Client: The target is a putative bacterial pterin-4-alpha-carbinolamine dehydratase.

Target sequence: MSNLSDKKCIPCHDKSIRPLSSDKVSELLTEVRGWSIVPGGQKIEKQWIVKDFVTAVKFLNEITDVAEEEGHHPDILIENFNHVKVMFYTHNVGGLTENDFIMAAKVDKLFLWNR

Starting antibody Fv, numbered sequentially along each chain: VH: EVQLQESGPSLVKPSQTLSLTCSVTGDSTSLSAWSWIRKFPGNKLEYMGYILRSGSTSYHPSLKSRISITRDTSKNQHYLQLSSVTTEDTATYYCANYREYYWGEGTLVTVSA VL: DIVLTQSPATLSVTPGDSVSLSCRASQSIGFFVHWYQQKSHESPRLLIKYEDILLSGIPSRFSGSGSGTDFTLSINSVETEDFGMYFCQQKSSGPRTFGGGTKLEIK

This is the structural model for those sequences.
């Protein structure tokens, strides 16, 4: 079984993109540790606490590179100078797709590889 | 594992168009944004431009009037065209992904009469 | 374009030596500097991104430092496989640009 971080996102304008079933969301969520469903069920999120503000900004830039390469972009928040929150959802389907979990896995890989 | 390979003519005459193909192969990893970089004699690297998944491009200003980067997603290929070449375009041409983590082997293109 | 000046142009060392390679930018680029290695007959290989973030699989003897306009790639205890060209690159603004390179060669 290939890792989610090795998969390619489906372009967001692709008409084949469908919201995931509840069962599939639960399955995929087990593959991205530390990500949780935002109340309302349409987004996933994770937060990291890093050493300082510069580290948080460097992490944000790493996420930018992946998001630009994949064409699937998060909501990102840096608060309390070193708390980084990342959220994914697929706007044009109004919920979660496999792309959101692929991106979550790729973001996780950034943090693991850089620590 | 992602592999990139450049192909095309190794010799191009001045004023012609240099045309190169990058073929991308790999297991379950498929990237959708691509770069072209060239290395001149004397080890000088120049970033030429990129193409995003959307098809949007960005080119080095000095090349903007002569360069075209395109792709064919069904073939996992992307292409470089550089028109009106001169001997100053002699270089090793590399394709890479947008982030420049994966590079092709490079292909030497000589521009000579 | 942002010009990156690398020095020295050539650095001759014996395996086991520790070395520092310099990259100076013509204007501040924050931490948006990346370092590549290119060995003979090979393609460039990204070593360090964003000044000091070491890519996975790159030996810990490599490290990066600096800020603003002055950046350093350090190799602690050079090994025989480390000889080759080293390039810095900026992605701060304008077209991405590379430095002229430093050749690390055996003394």
């Amino acid at each position: 079984m290939s890792n989610l971080s090795d998969k390619k996102c489906i372009p967001c304008h692709d008409k084949s993109i469908r919201p995931l079933s509840s069962d599939k969301v639960s399955e995929l969520l087990t593959e991205v540790r530390g990500w949780s469903i935002v109340p309302g069920g349409q987004k996933i999120e994770k937060q990291w606490i890093v050493k300082d503000f510069v580290t948080a900004v460097k992490f944000l830039n790493e996420i930018t590179d992946v998001a630009e390469e994949e064409g699937h972009h998060p909501d990102i928040l840096i608060e309390n100078f070193n708390h980084v929150k990342v959220m994914f959802y697929t706007h044009n389907v109004g919920g979660l797709t496999e792309n959101d979990f692929i991106m979550a896995a790729k973001v996780d890989k950034l943090f693991l590889w850089n620590r | 594992e992602v592999q990139l390979q450049e192909s095309g003519p190794s010799l191009v005459k001045p004023s012609q168009t240099l045309s190169l193909t990058c073929s991308v192969t790999g297991d379950s990893t498929s990237l959708s944004a691509w770069s072209w970089i060239r290395k001149f004699p004397g080890n000088k690297l120049e970033y030429m431009g990129y193409i995003l998944r959307s098809g949007s491009t960005s080119y080095h200003p000095s090349l903007k009037s002569r360069i075209s980067i395109t792709r064919d997603t069904s073939k996992n290929q992307h292409y470089l065209q550089l028109s009106s070449v001169t001997t100053e375009d002699t270089a090793t041409y590399y394709c890479a992904n947008y982030r420049e983590y994966y590079w092709g082997e490079g292909t030497l293109v000589t521009v000579s009469a | 374009d942002i010009v990156l000046t690398q020095s020295p142009a050539t650095l001759s060392v014996t395996p086991g030596d520790s070395v520092s390679l310099s990259c100076r930018a013509s204007q501040s680029i924050g931490f948006f500097v990346h370092w590549y290695q290119q060995k003979s007959h090979e393609s460039p290989r990204l070593l360090i991104k964003y000044e000091d973030i070491l890519l996975s699989g790159i030996p810990s003897r490599f490290s990066g430092s600096g800020s603003g306009t002055d950046f350093t790639l350090s190799i602690n205890s050079v090994e025989t496989e480390d000889f080759g060209m080293y390039f810095c690159q900026q992605k701060s603004s304008g077209p991405r640009t590379f430095g002229g390179g430093t050749k690390l060669e055996i003394k």

Consultant: Every structure and outcome here comes from a computed prediction of the interface, not from a measurement.

Client: With H: and L: marking the binder's heavy and light chains, and target residues unprefixed, what does H:R53Y/L:E51A do?

Consultant: It is predicted to impair binding. H:R53 forms a salt bridge with E70 and hydrogen bonds to the C9 and E70 backbones, whereas tyrosine rests against G71 and H73. L:A51 loses the salt bridge to K58. Either loss could be responsible, and the starting design remains the incumbent.

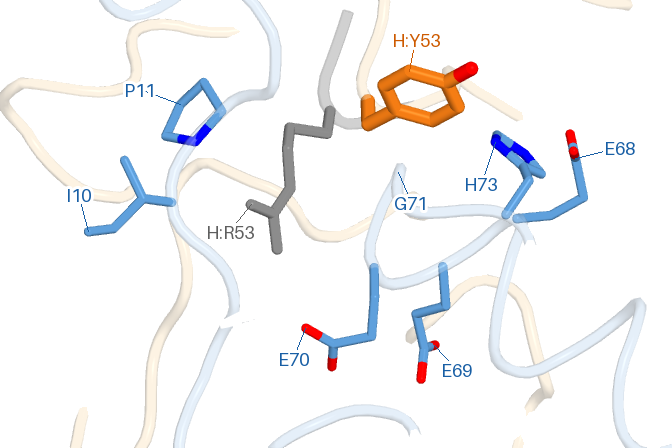
H:R53Y near P11, E70, G71 and H73, with the old side chain gray, the new one orange and target residues blue. Here and below, any dashes link polar atoms that lie close in one sampled model; the text follows the consensus of the predictions, so the two can differ.

Client: What about H:Y98K/L:I53S?

Consultant: This pair is also predicted to impair binding. H:K98 trades packing against E68 and E69 for a salt bridge with D65. L:S53 hydrogen bonds to K58 but gives up isoleucine's packing against K58, E62 and N114. The new polar contacts apparently fail to repay what is lost.

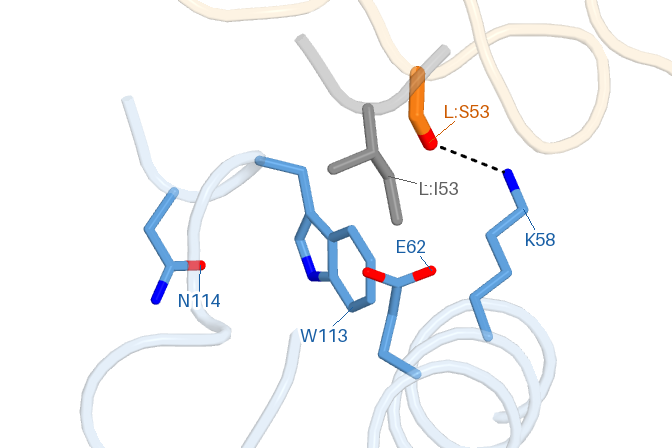
L:I53S with K58, E62, W113 and N114.

Client: And H:N97Q?

Consultant: That edit is predicted to improve binding. Glutamine keeps the hydrogen bond to E69 and now also lies against it, plausibly thanks to its extra methylene. Elsewhere, H:S32 meets E69 and L:K91 pairs with D65. This variant becomes the incumbent.

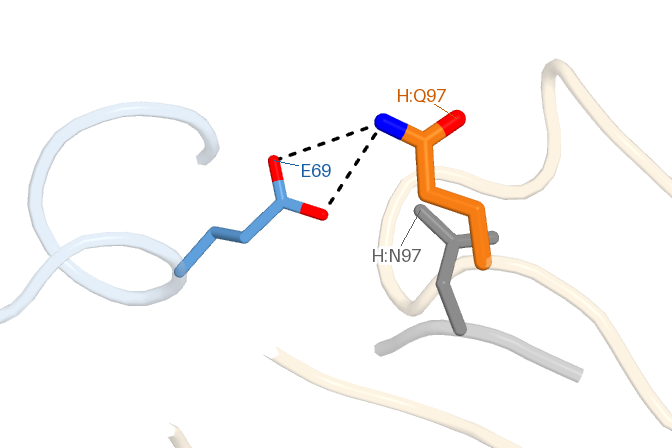
H:N97Q beside E69.

Client: How does L:F31W/L:L55F fare?

Consultant: It is predicted to impair binding, so it is dropped. L:F31 covers V54, V57 and K58, while tryptophan loses V54. L:55 only grazes the target with either side chain. The larger ring may fit the valine patch poorly, though neither edit is isolated.

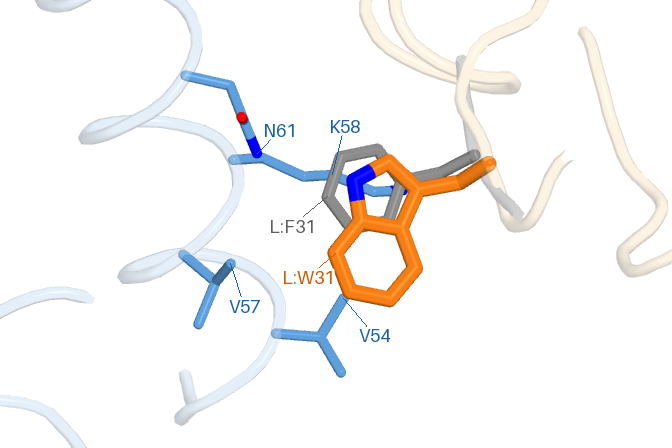
L:F31W with V54, V57, K58 and N61.

Client: What happens with L:L54W?

Consultant: Binding is predicted to be greatly impaired. Leucine only brushes W113 and N114. Tryptophan settles against N114, while L:I53 loses that residue and L:S56 loses a backbone hydrogen bond with W113. The bulk may disturb CDR-L2, but these contacts hardly explain so large an effect.

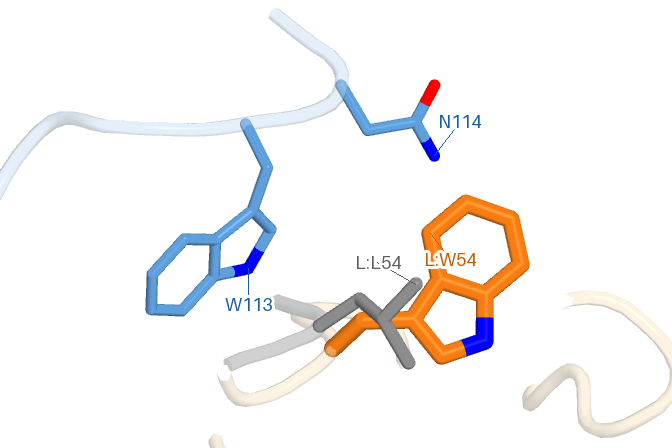
L:L54W beside W113 and N114.

Client: And H:R99Y, in CDR-H3?

Consultant: Tyrosine there is predicted to impair binding. Arginine lies along D65, V66 and E69 and forms a salt bridge with E69. Tyrosine retains only D65, and the H:Q97 hydrogen bond to E69 goes too. This acidic helix seems to suit a long, positive side chain.

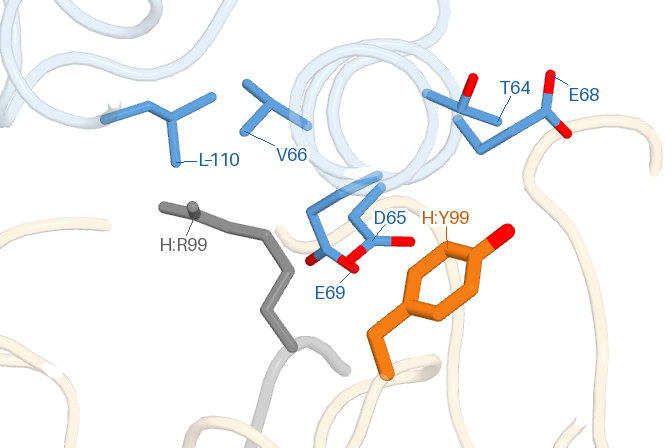
H:R99Y with D65, V66 and E69.

Client: What does L:E51A do alone?

Consultant: It is predicted to impair binding severely. The salt bridge to K58 disappears, leaving alanine without a lasting contact, and H:Q97 and H:R99 lose their packing against E69. Although L:D52 also pairs with K58, one carboxylate does not appear to be enough.

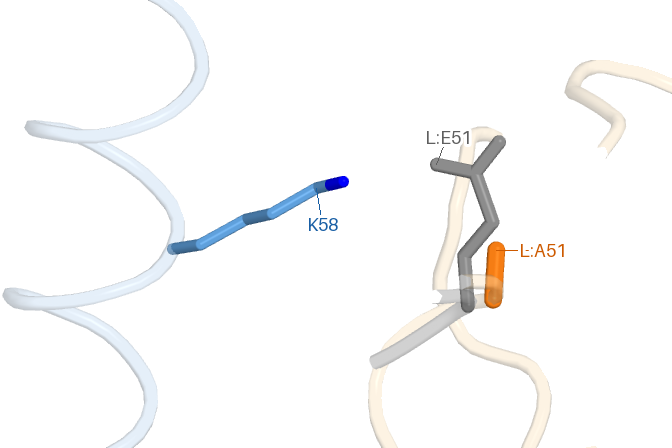
L:E51A beside K58.

Client: How about L:L55T?

Consultant: Predicted binding is essentially unchanged, and the incumbent stays. Leucine skims W113, while threonine makes no consistent contact. The backbone bond between L:S56 and W113 is lost here too, suggesting that its loss alone does not account for the L:L54W result.

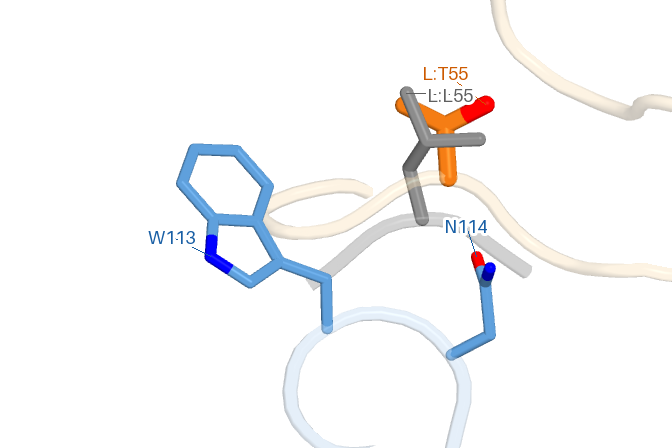
L:L55T with W113 and N114.

Client: What comes of H:S28G/H:R53N?

Consultant: Together they are predicted to improve binding. In the incumbent, H:R53 sits close to the similarly charged K8. Asparagine removes that likely repulsion, keeps the hydrogen bond to the C9 backbone, and adds bonds to the E69 and E70 backbones. H:G28 gives up a faint touch on D6. Credit cannot be divided between the edits, and both join H:N97Q in the incumbent.

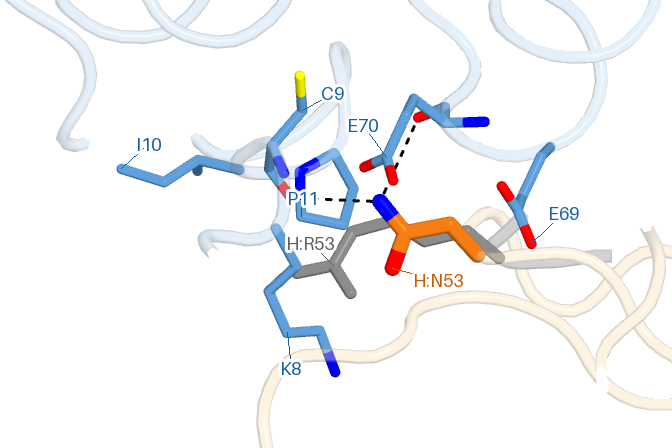
H:R53N with K8, C9, E69 and E70.

Client: And L:F31Y/L:I53W?

Consultant: This variant is predicted to impair binding sharply. L:Y31 loses V57, and L:W53 keeps E62 but exchanges K58 and N114 for W113. Across the interface, H:Q97 and H:R99 lose their polar bonds to E69. Added bulk may shift the binder, though either edit could be the cause.

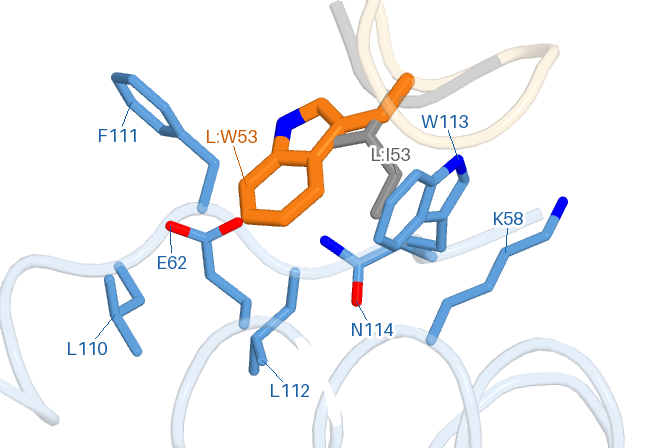
L:I53W with K58, E62, W113 and N114.

Client: What is the effect of L:L54I?

Consultant: It leaves predicted binding about the same and is not kept. Leucine lightly touches W113 and N114, and isoleucine only N114. This peripheral position seems to accept a side chain of similar size, in contrast to tryptophan.

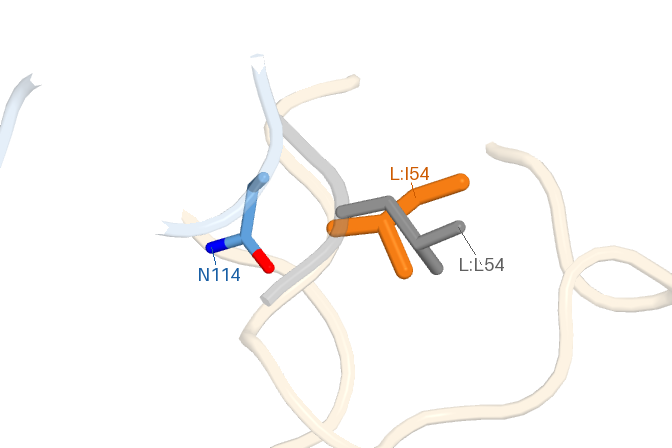
L:L54I beside N114.

Client: What about L:Y50I?

Consultant: The edit is predicted to impair binding greatly. Tyrosine lays its ring against N61 and E62 and hydrogen bonds to D65. Isoleucine contacts K58 and E62 but has no hydroxyl to offer D65, and H:Q97 loses its bond to E69. Both the ring and its polar tip probably matter.

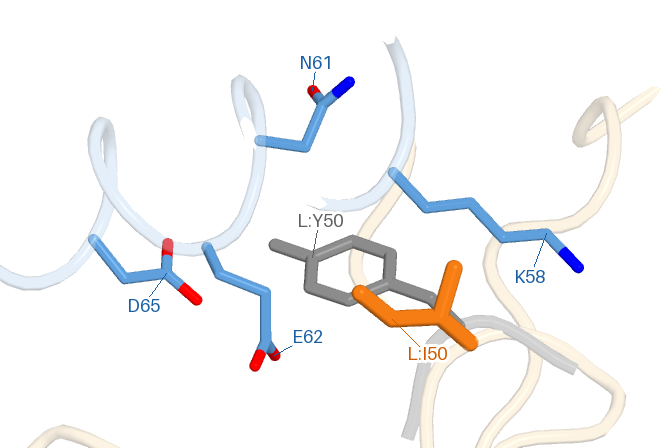
L:Y50I with K58, N61, E62 and D65.

Client: And H:D27S?

Consultant: No real change in binding is predicted, so the incumbent stands. Neither aspartate nor serine holds a contact with the target, which may be why removing this CDR-H1 charge makes little difference.

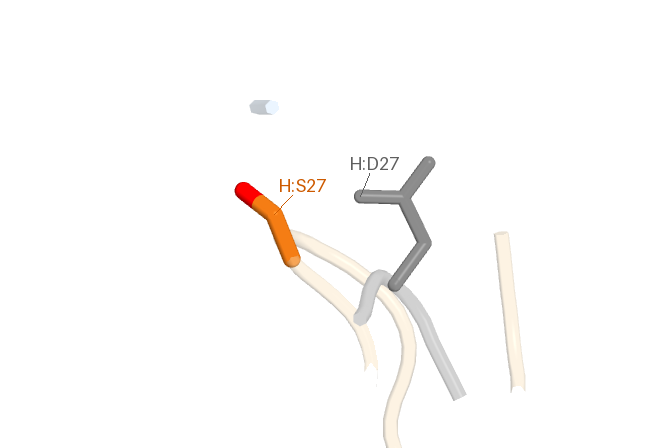
H:D27S, with no target residue close enough to draw.

Client: How does H:S32L/L:E51A compare?

Consultant: It is predicted to impair binding by a wide margin. H:S32 hydrogen bonds to E70, whereas leucine leans against K8. L:A51 again forfeits the K58 salt bridge. Since L:E51A is very costly alone, this variant says little about the leucine.

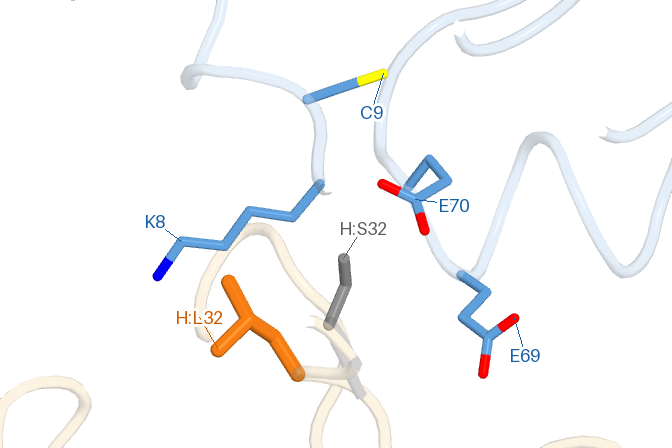
H:S32L with K8, C9, E69 and E70.

Client: What does L:F32Y do?

Consultant: Binding is predicted to stay level, and the edit is not carried forward. Both rings rest against N61, and tyrosine adds a hydrogen bond to it. That bond may merely replace one with water.

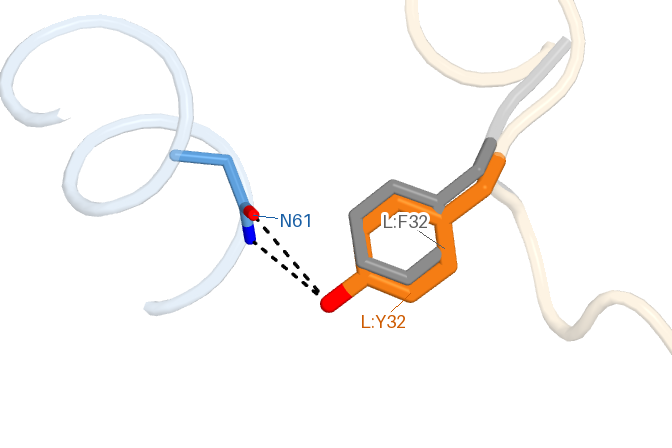
L:F32Y beside N61.

Client: And L:K91R?

Consultant: Predicted binding is much the same, so lysine stays. Its salt bridge to D65 is lost, and arginine finds no stable partner. This bridge therefore looks more dispensable than the one from L:E51 to K58.

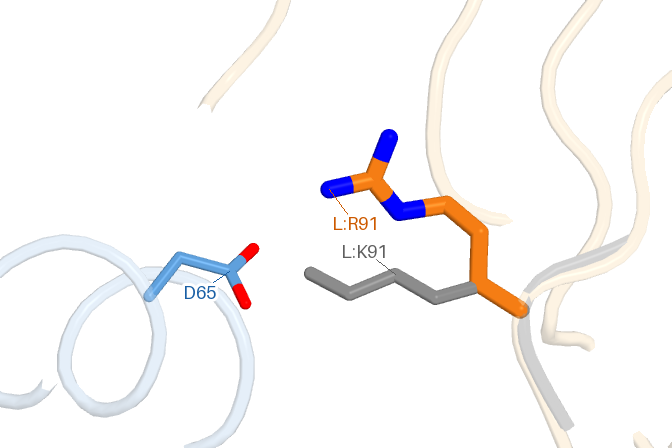
L:K91R beside D65.

Client: What happens with H:T29P/H:L31I?

Consultant: The pair is predicted to improve binding and enters the incumbent. H:P29 nestles against D6, where the incumbent's threonine has no persistent contact. H:I31, like leucine, only grazes K8, and L:I53 loses N114. Proline may also stiffen CDR-H1, but neither edit is tested alone.

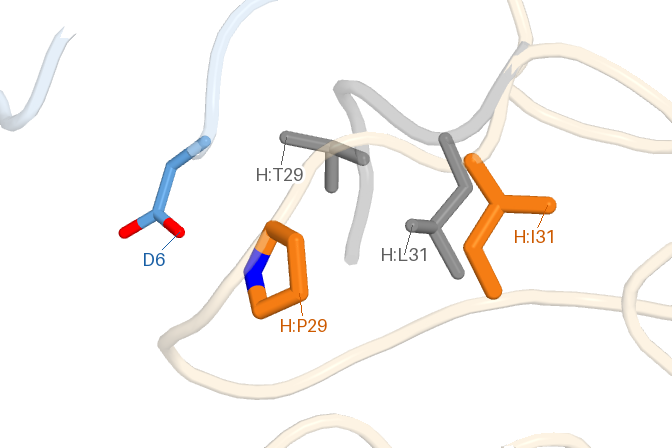
H:T29P/H:L31I near D6, with the old binder laid onto the new pose.

Client: Which design is best overall?

Consultant: The one carrying H:S28G/H:T29P/H:L31I/H:R53N/H:N97Q, with the light chain unchanged. Together these edits are predicted to improve binding greatly over the start.

Its sequence: VH: EVQLQESGPSLVKPSQTLSLTCSVTGDGPSISAWSWIRKFPGNKLEYMGYILNSGSTSYHPSLKSRISITRDTSKNQHYLQLSSVTTEDTATYYCAQYREYYWGEGTLVTVSA VL: DIVLTQSPATLSVTPGDSVSLSCRASQSIGFFVHWYQQKSHESPRLLIKYEDILLSGIPSRFSGSGSGTDFTLSINSVETEDFGMYFCQQKSSGPRTFGGGTKLEIK

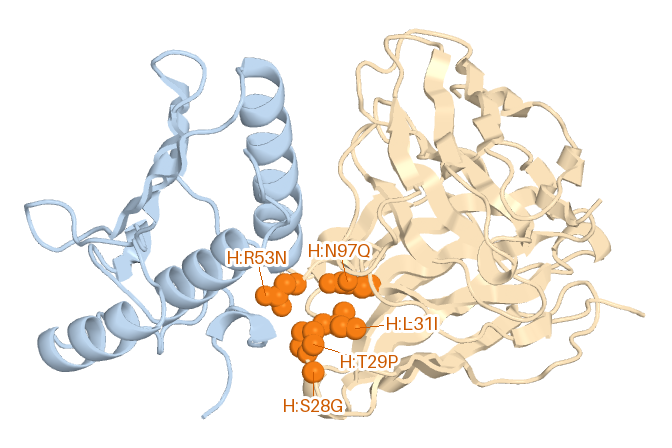
The whole final complex, with the target pale blue, the binder pale orange and side chains that differ from the start as orange spheres.

Client: What does this target want from a binder?

Consultant: The predictions favor a binder matched to the helical stretch from V54 to E70. At its acidic end, they favor positive H:R99 and the longer amide of H:Q97, both engaging E69, with H:Y98 packed alongside. In the middle, L:Y50 supplies a ring for N61 and E62 and a hydroxyl for D65. At the other end, K58 calls for acidic L:E51 beside L:D52, with hydrophobic L:F31 and L:I53 around it.

Near D6, K8 and C9, the predictions favor neutral H:N53 bonding to the target backbone and H:P29 against D6, though each is supported only as part of a pair.

They argue most clearly against removing the charge at L:51, or placing tyrosine at H:99, isoleucine at L:50 or tryptophan at L:54. Larger rings at L:31 and L:53 also look unfavorable, on evidence from paired edits. Gaining a hydrogen bond at L:32 or losing a salt bridge at L:91 changes little, so a contact alone is a poor guide to predicted binding.